The target was a UBP-type domain-containing protein from the Terrabacteria group.

Target sequence: MSCGHLTEAGTAEPGTTDECPDCVAIGNTDWVHLRSCLTCGHVGCCDSSPYRHASVHFEQTGHPVMRSIQPGESWRWCYVDEEIG

Starting antibody Fv, numbered sequentially along each chain: VH: QVHLVQSGSELKKPGASVKVSCKASGYISKYDDIKWVRQAPGQGLEWMGWIHRYSGIPAYAQGFTGRFVFSLDTSVDTAFLEISSLKTEDTGIYYCATSTDDDGGHGALRPYRLDVWGRGTLVTVSS VL: QSVLTQPPSASGTPGQSVNISCSGSSSKPRYFRGYWYQQLPGTAPKLLIYRNKPDNSGVPDRFSGSKSDTSASLAISGLRSEDEADYYCATANLATLEVLFGGGTKLTVL

Backbone model:
Amino acid sequence: MSCGHLTEAGTAEPGTTDECPDCVAIGNTDWVHLRSCLTCGHVGCCDSSPYRHASVHFEQTGHPVMRSIQPGESWRWCYVDEEIG
Amino acid sequence: QVHLVQSGSELKKPGASVKVSCKASGYISKYDDIKWVRQAPGQGLEWMGWIHRYSGIPAYAQGFTGRFVFSLDTSVDTAFLEISSLKTEDTGIYYCATSTDDDGGHGALRPYRLDVWGRGTLVTVSS
Amino acid sequence: QSVLTQPPSASGTPGQSVNISCSGSSSKPRYFRGYWYQQLPGTAPKLLIYRNKPDNSGVPDRFSGSKSDTSASLAISGLRSEDEADYYCATANLATLEVLFGGGTKLTVL
């Protein structure tokens, strides 16, 4: 019951791997780490970043699971259940 | 082991300015932010916004986009709240707060879990 | 313009259970996050409940939370005189990067 979102997470490929497009659109390069939505491949900056575009994406779309796209990282996060998988 | 130490009480007249400090001690990631919360006498908690410590970029809640300025002095690990053109309705306790949640090195995943608070700074504005 | 509504007061006698409600509007945010803060007289707020569970900072098991898509409830069992405090529910709007507090509930222990 808890975290079926991680079990059912999609496999969408990231749209980019080297920038936060939403940050670039507002002239910001201060993101810390990048996350990718597993439902649609949207790439956004993490919650250690000033604008937190990955979390904004979750709030706007309801897509529950993102993954880190930092080199060497393989973890995922479910925003709904607040669990790492 | 994170502590937020706030400056002492302030008594001001309308029209003056005040600058409240919030000094961080202990380990706090440079990527964490400092949040500000106001509490008027006998009232509830009111979100003011935050400042991102690494970039210095502030975010202000609606109603706090004018006379309220968040700033940093990273050389002494201190955040500041400055209020200009003080009004009597600015009287209240001003808290700083942060999240110390470290999810195994994954960075902040719960930035709105405010588990560390300063003791608050009372600002009294009266003629 | 999300507003979190709490009863302004609640009361109980030592040993009883009490519930404090918190309800949100039907507007944003998409997902209700149920945080609870305790503010003892003359002190700063303390995080009490993270979503449904006591925070790990030494909160007794007699404090618990529950939530739905638009509401939360704080339950205190085995009420003690030291529980007399103001209690605030809160949520976060991840689109606007803001915390939203309820108006607070003053708990009196008789």
């Amino acid at each position: 019951m808890s975290c079926g979102h991680l079990t059912e997470a999609g496999t969408a490929e990231p749209g980019t791997t080297d920038e936060c497009p939403d940050c670039v659109a507002i002239g910001n390069t201060d993101w810390v780490h990048l996350r990718s939505c597993l439902t649609c491949g949207h790439v956004g900056c993490c919650d250690s970043s000033p604008y937190r575009h990955a979390s904004v994406h979750f709030e706007q779309t309801g897509h529950p699971v993102m993954r880190s796209i930092q080199p060497g990282e393989s973890w995922r996060w479910c925003y709904v259940d607040e669990e790492i998988g | 082991q994170v502590h937020l130490v706030q400056s002492g009480s302030e008594l001001k007249k309308p029209g003056a300015s005040v600058k409240v400090s919030c000094k961080a001690s202990g380990y706090i990631s440079k990527y964490d932010d400092i949040k500000w919360v106001r509490q008027a006498p006998g009232q509830g908690l009111e979100w003011m916004g935050w400042i991102h410590r690494y970039s210095g970029i502030p975010a202000y809640a609606q109603g706090f986009t004018g006379r309220f300025v968040f700033s940093l002095d990273t050389s002494v690990d201190t955040a500041f709240l400055e209020i200009s053109s003080l009004k009597t309705e600015d009287t209240g306790i001003y808290y700083c707060a942060t999240s110390t949640d470290d999810d195994g090195g994954h960075g902040a995943l719960r930035p709105y879990r405010l588990d560390v608070w300063g003791r608050g700074t009372l600002v009294t504005v009266s003629s | 313009q999300s507003v979190l509504t709490q009863p302004p007061s609640a009361s109980g006698t030592p040993g009883q259970s009490v519930n404090i409600s918190c309800s949100g509007s039907s507007s944003k945010p998409r997902y209700f996050r149920g945080y609870w803060y305790q503010q003892l007289p003359g002190t700063a707020p303390k995080l009490l409940i993270y979503r449904n569970k006591p925070d790990n900072s030494g909160v007794p098991d007699r404090f618990s939370g529950s939530k739905s898509d638009t509401s939360a409830s704080l339950a205190i069992s085995g009420l003690r005189s030291e529980d007399e405090a103001d209690y605030y529910c809160a949520t976060a709007n991840l689109a606007t990067l803001e915390v939203l507090f309820g108006g607070g509930t003053k708990l009196t222990v008789l």

All structures and binding effects described here were predicted, and none were measured.

The first mutant, light Y31V, left predicted binding essentially unchanged. In CDR-L1, the tyrosine had rested against F58 on a target helix. Valine kept that contact and also reached target V80, so a small hydrophobic side chain seemed to serve as well as a ring. The starting design remained the parent.

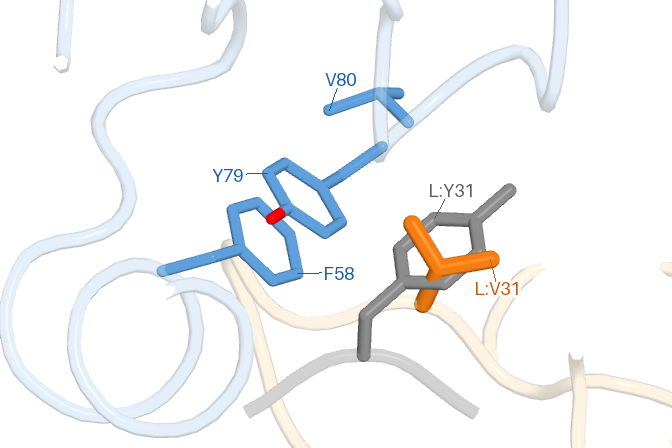
Light Y31V is shown near target F58, Y79 and V80, with the old side chain gray, the new one orange and target residues blue. Here and below, any dashes link polar atoms that lie close in one sampled model; the text counts only contacts that most of the models share.

With heavy D33E + heavy R110D + light Y31V, predicted binding improved. The longer glutamate in CDR-H1 preserved the salt bridge to target R52. Heavy R110 had only grazed target W77, and its replacement made no lasting contact. Light V31 again met target F58 and V80, while nearby contacts shifted, with heavy L109 replacing heavy Y31 against target S48. Since light Y31V alone had been neutral, the gain probably needed at least one heavy change. This mutant became the parent.

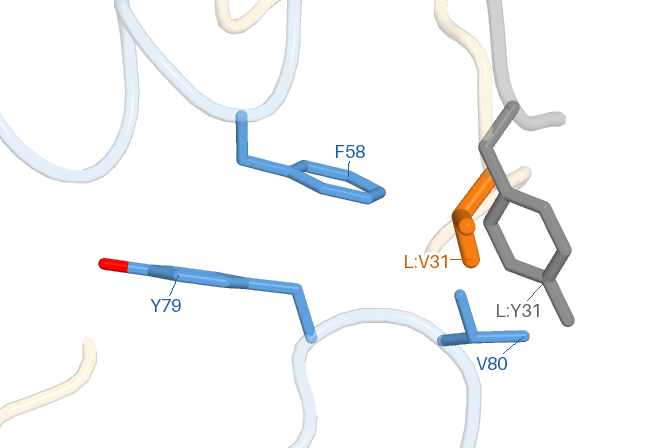
Light Y31V is shown beside target F58, Y79 and V80.

Heavy I57W + light V31I + light R51A sharply reduced predicted binding, and no reliable complex could be modelled. In the parent, heavy I57 had lain against target P50 and Y51, light V31 against F58 and V80, and light R51 against W77. Enlarging two of these side chains and trimming the third may have spoiled the fit, but their effects could not be separated.

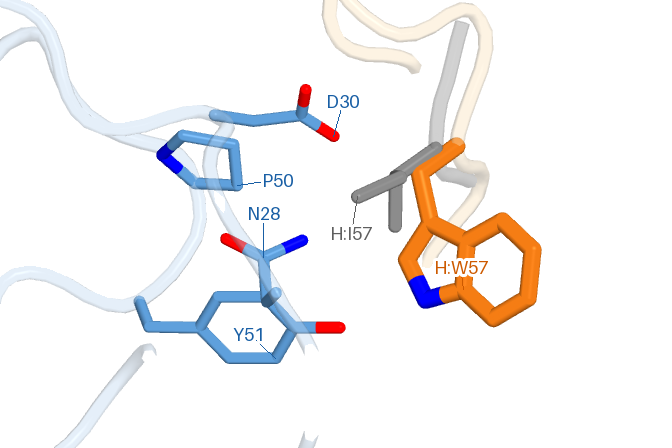
Heavy I57W is shown with target N28, D30, P50 and Y51.

The modelled interaction got much weaker with heavy G107I + heavy Y112F, both in CDR-H3. Isoleucine packed against target W75, which glycine had only brushed. Phenylalanine, however, lacks the tyrosine hydroxyl, and the hydrogen bond to target R52 disappeared. Heavy K35 also ended up near that arginine, bringing like charges together. Poorer surroundings for R52 were a plausible cause, although neither change was tested alone.

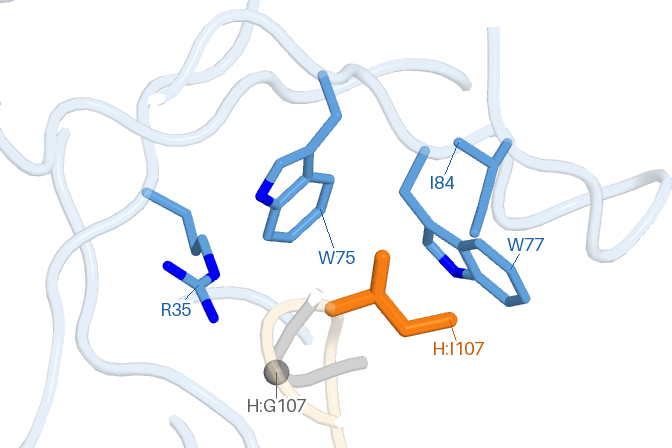
Heavy G107I is shown among target R35, W75, W77 and I84.

For heavy H52Y + heavy I57W, predicted binding was far weaker. In CDR-H2, the histidine had hydrogen-bonded to the backbone of target S48 and touched P50; tyrosine kept only the P50 contact. Tryptophan lost the isoleucine's packing against target P50 and Y51, and heavy S55 lost touch with target D30. This target loop seemed to suit the original, more compact side chains.

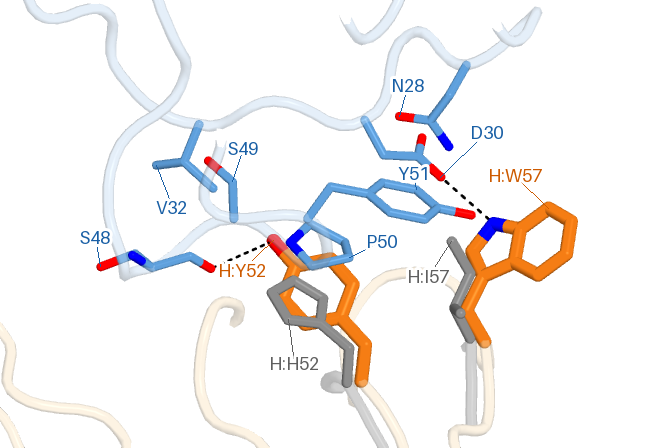
Heavy H52Y and heavy I57W are shown with target N28, D30, V32 and S48 through Y51.

Light L94R + light L97F, in CDR-L3, also greatly reduced predicted binding. Leucine 94 had packed against target F58 and E59, whereas arginine gave up F58, touched S55 and formed salt bridges with E59 and E82. Phenylalanine 97 retained target Y51 and R52 and added V56. These richer contacts did not explain the loss, though burying a charge or crowding the helix might have contributed.

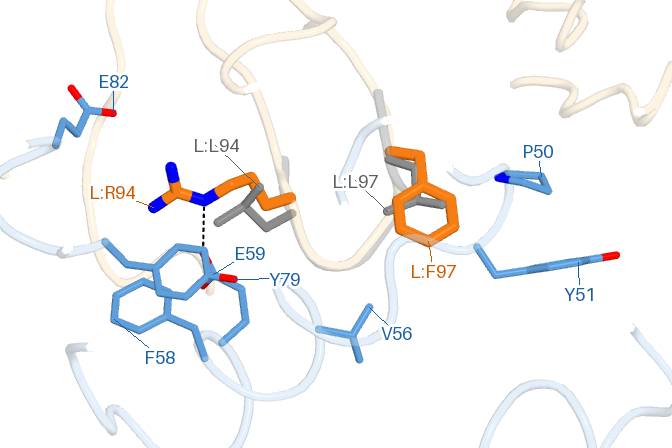
Light L94R and light L97F are shown with target P50, Y51, V56, F58, E59, Y79 and E82.

The combination heavy S55I + heavy P111R + light R51W made the modelled interaction much weaker. Isoleucine added target P50 to the serine's contact with D30. Arginine kept the proline's neighbours, target D47 and R52, and added S48, but it replaced a rigid residue with a flexible, positive one beside R52. Light W51 lost the contact with target W77. Either of the last two changes could have outweighed the added packing.

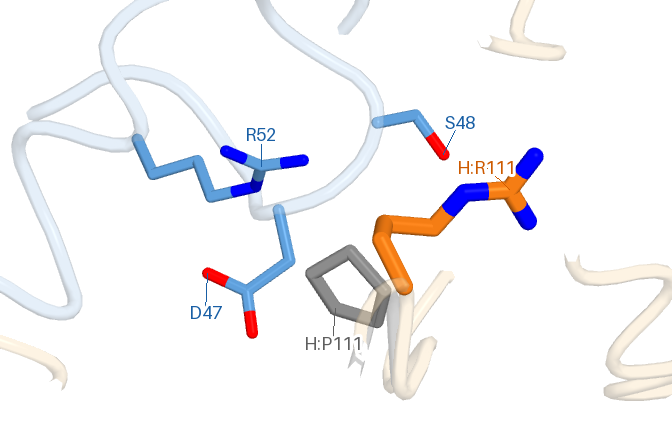
Heavy P111R is shown next to target D47, S48 and R52.

Predicted binding was stronger with heavy G105Y + heavy G107W. Position 105 made no stable target contact before or after. At 107, where glycine had just skimmed target R35 and W75, tryptophan laid its broad ring against W75 and I84. Light R51 also gained packing against target E82. Covering the hydrophobic patch was the likeliest benefit, but replacing either glycine could also have stiffened CDR-H3. Both changes passed into the new parent.

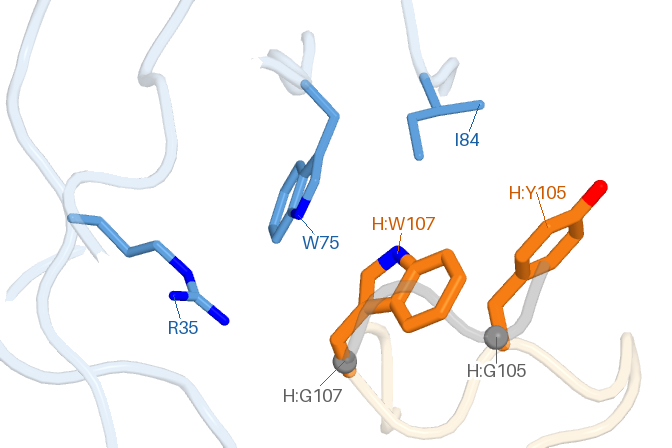
Heavy G107W and heavy G105Y are shown with target R35, W75 and I84.

Heavy E33D + light R51Y reduced predicted binding. Aspartate still paired with target R52. In CDR-L2, tyrosine kept the arginine's packing against target W77 and E82 but could not form its salt bridge to E82, which paired with light K67 instead. Heavy W107 also lost target W75 and I84. New contacts from heavy W50 and L109 apparently did not compensate, and the parent was retained.

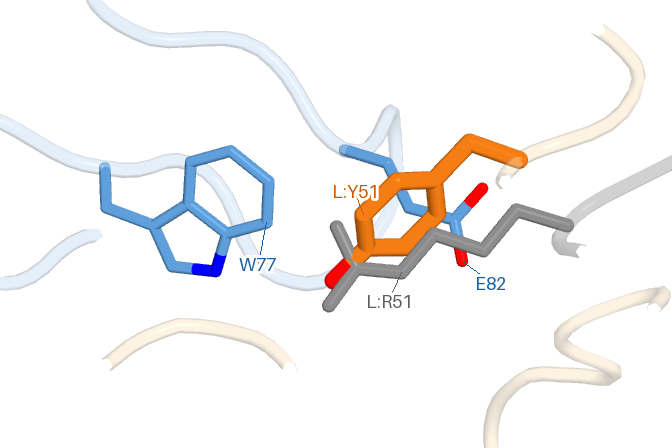
Light R51Y is shown beside target W77 and E82.

With light P29E + light L97N, the modelled interaction got far weaker. Proline had made only glancing contact with target E59, and glutamate put a negative charge near that acid. Asparagine traded the leucine's packing against target Y51 and R52 for a hydrogen bond to the Y51 backbone. Charge repulsion and lost hydrophobic contact were both reasonable explanations.

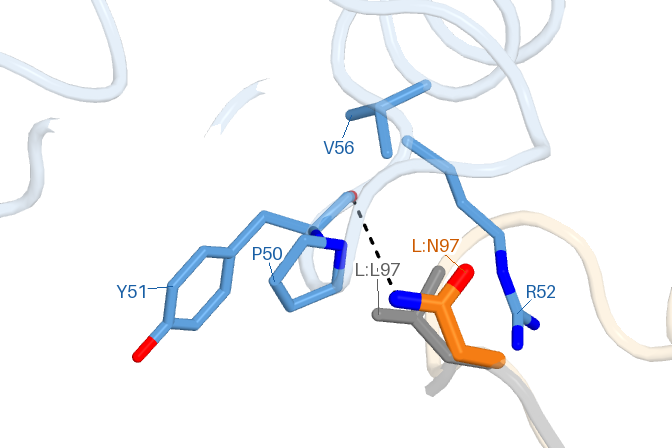
Light L97N is shown with target P50, Y51, R52 and V56.

Heavy A108V left predicted binding about the same. Alanine had no consistent target contact, while valine touched target W75 and W77. The extra packing brought no clear benefit, so the parent kept its alanine.

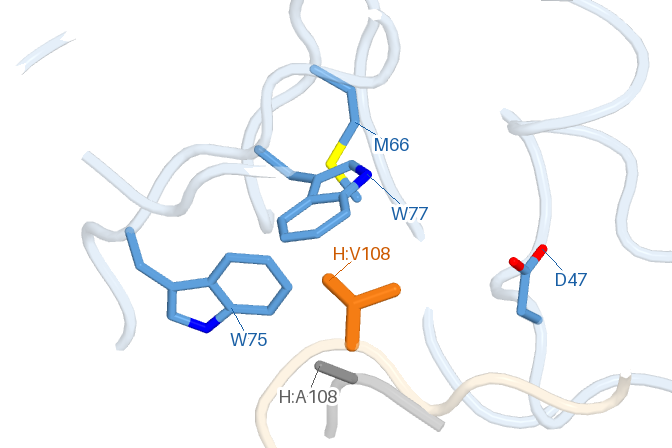
Heavy A108V is shown among target D47, M66, W75 and W77.

Predicted binding fell steeply for heavy Y31M + heavy H52I + light R51L, which yielded no trustworthy bound structure. Heavy Y31 had packed against target V32, heavy H52 had bonded to the backbone of target S48, and light R51 had paired with target E82. Isoleucine and leucine side chains cannot supply those polar interactions, which may explain the loss, though no change was isolated.

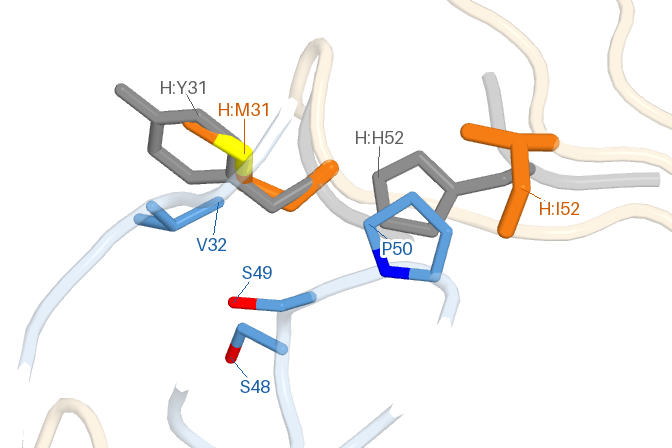
Heavy H52I and heavy Y31M are shown near target V32, S48, S49 and P50.

Heavy Y31N + light L97D gave much weaker predicted binding, again without a dependable pose. Small polar side chains replaced both the tyrosine against target V32 and the leucine against target Y51 and R52. Either could have cost useful packing.

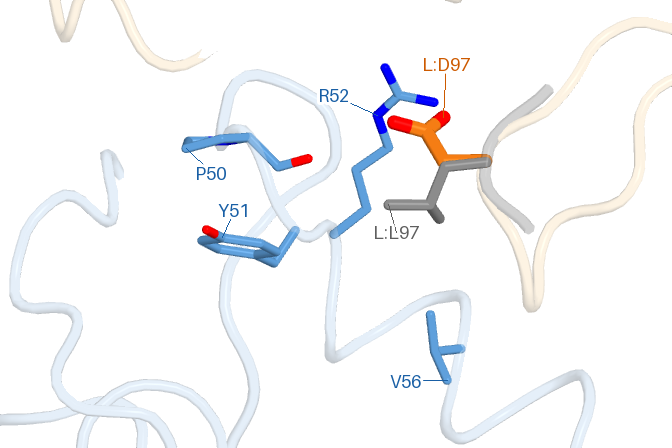
Light L97D, laid onto the parent's pose, is shown with target P50, Y51, R52 and V56.

Light L97D alone greatly reduced predicted binding and left the pose uncertain, so it was enough to account for the preceding result. An acid near target R52 might look attractive, but leucine had packed against that residue and Y51, and aspartate would be costly to strip of water there. The position appeared to need nonpolar contact. Since phenylalanine had also been part of a much weaker mutant, leucine remained the best-supported choice.

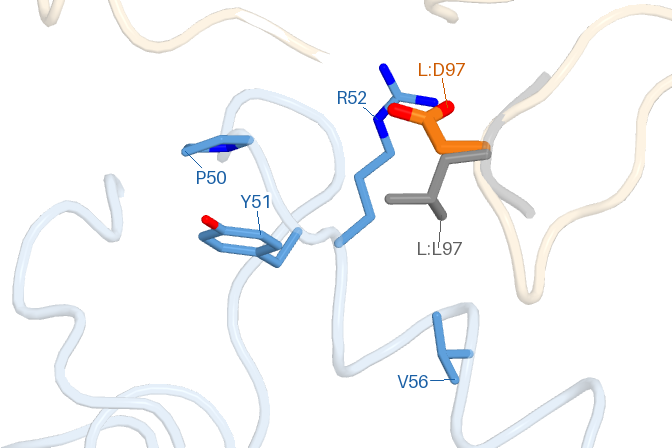
Light L97D is shown against target P50, Y51, R52 and V56, using the parent's pose.

The modelled interaction got stronger with light A95L. In the parent, this CDR-L3 alanine made no persistent target contact, whereas leucine reached E59 on the target helix. Glutamate has a nonpolar stretch before its charged tip, which probably gave leucine a surface to rest on. This change could be credited on its own, and the mutant became the parent.

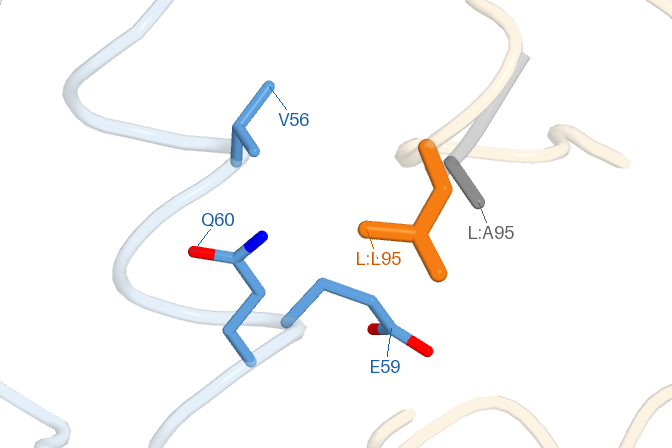
Light A95L is shown beside target V56, E59 and Q60.

For heavy E33L + light L94T, predicted binding was weaker. Leucine 33 lost the salt bridge and scarcely reached target R52. Threonine 94 exchanged packing against target S55 and E59 for a hydrogen bond to E59, while light R30 lost target T61 and gained a bond to the F58 backbone. The new hydrogen bonds seemed not to repay the lost charge pair and packing, so neither change was kept.

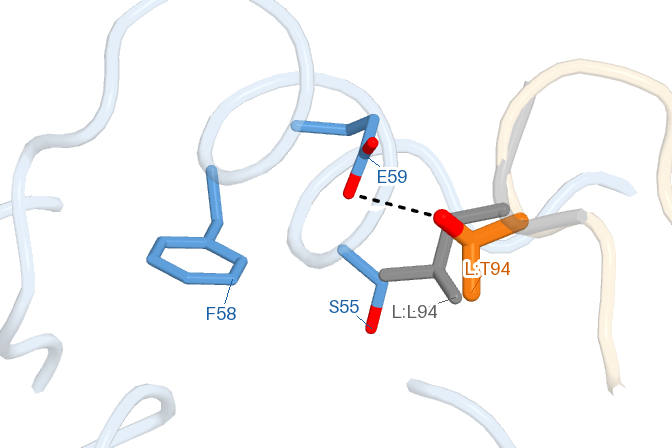
Light L94T is shown with target S55, F58 and E59.

The best design was therefore the parent established by light A95L. It carried heavy D33E + R110D + G105Y + G107W and light Y31V + A95L, and its predicted binding was far stronger than at the start, with a confidently modelled interface.

Final sequence: VH: QVHLVQSGSELKKPGASVKVSCKASGYISKYDEIKWVRQAPGQGLEWMGWIHRYSGIPAYAQGFTGRFVFSLDTSVDTAFLEISSLKTEDTGIYYCATSTDDDGYHWALDPYRLDVWGRGTLVTVSS VL: QSVLTQPPSASGTPGQSVNISCSGSSSKPRVFRGYWYQQLPGTAPKLLIYRNKPDNSGVPDRFSGSKSDTSASLAISGLRSEDEADYYCATANLLTLEVLFGGGTKLTVL

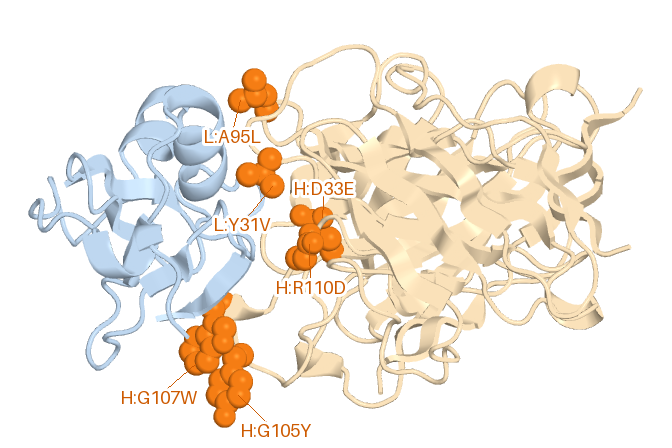
The final complex is shown with the target pale blue, the binder pale orange and the side chains that differ from the start as orange spheres.

Overall, the predictions favored a binder that surrounded the target loop from D47 to R52. Target R52 was met by an acid at heavy 33, a hydrogen-bonding tyrosine at heavy 112 and packing from heavy P111 and light L97. Heavy D32 and H52 hydrogen-bonded to target S48, and the compact heavy I57 covered P50 and Y51. Along the target helix, the favored arrangement had leucines at light 94 and 95, valine or tyrosine at light 31, and light R30 bonding to the backbone. On the target strands, it placed a large aromatic at heavy 107 over W75 and I84, and a positive side chain at light 51 opposite E82.

The clearest thing to avoid was aspartate at light 97. Evidence from combined changes also argued against bulky rings at heavy 52 and 57, polar replacements for the light 94 and 97 leucines, removing light R51 or the polar partners of target R52, and placing like charges beside target R52 or E59. Added contacts alone did not ensure stronger predicted binding, and the designs that gained kept the key polar pairs while extending hydrophobic packing.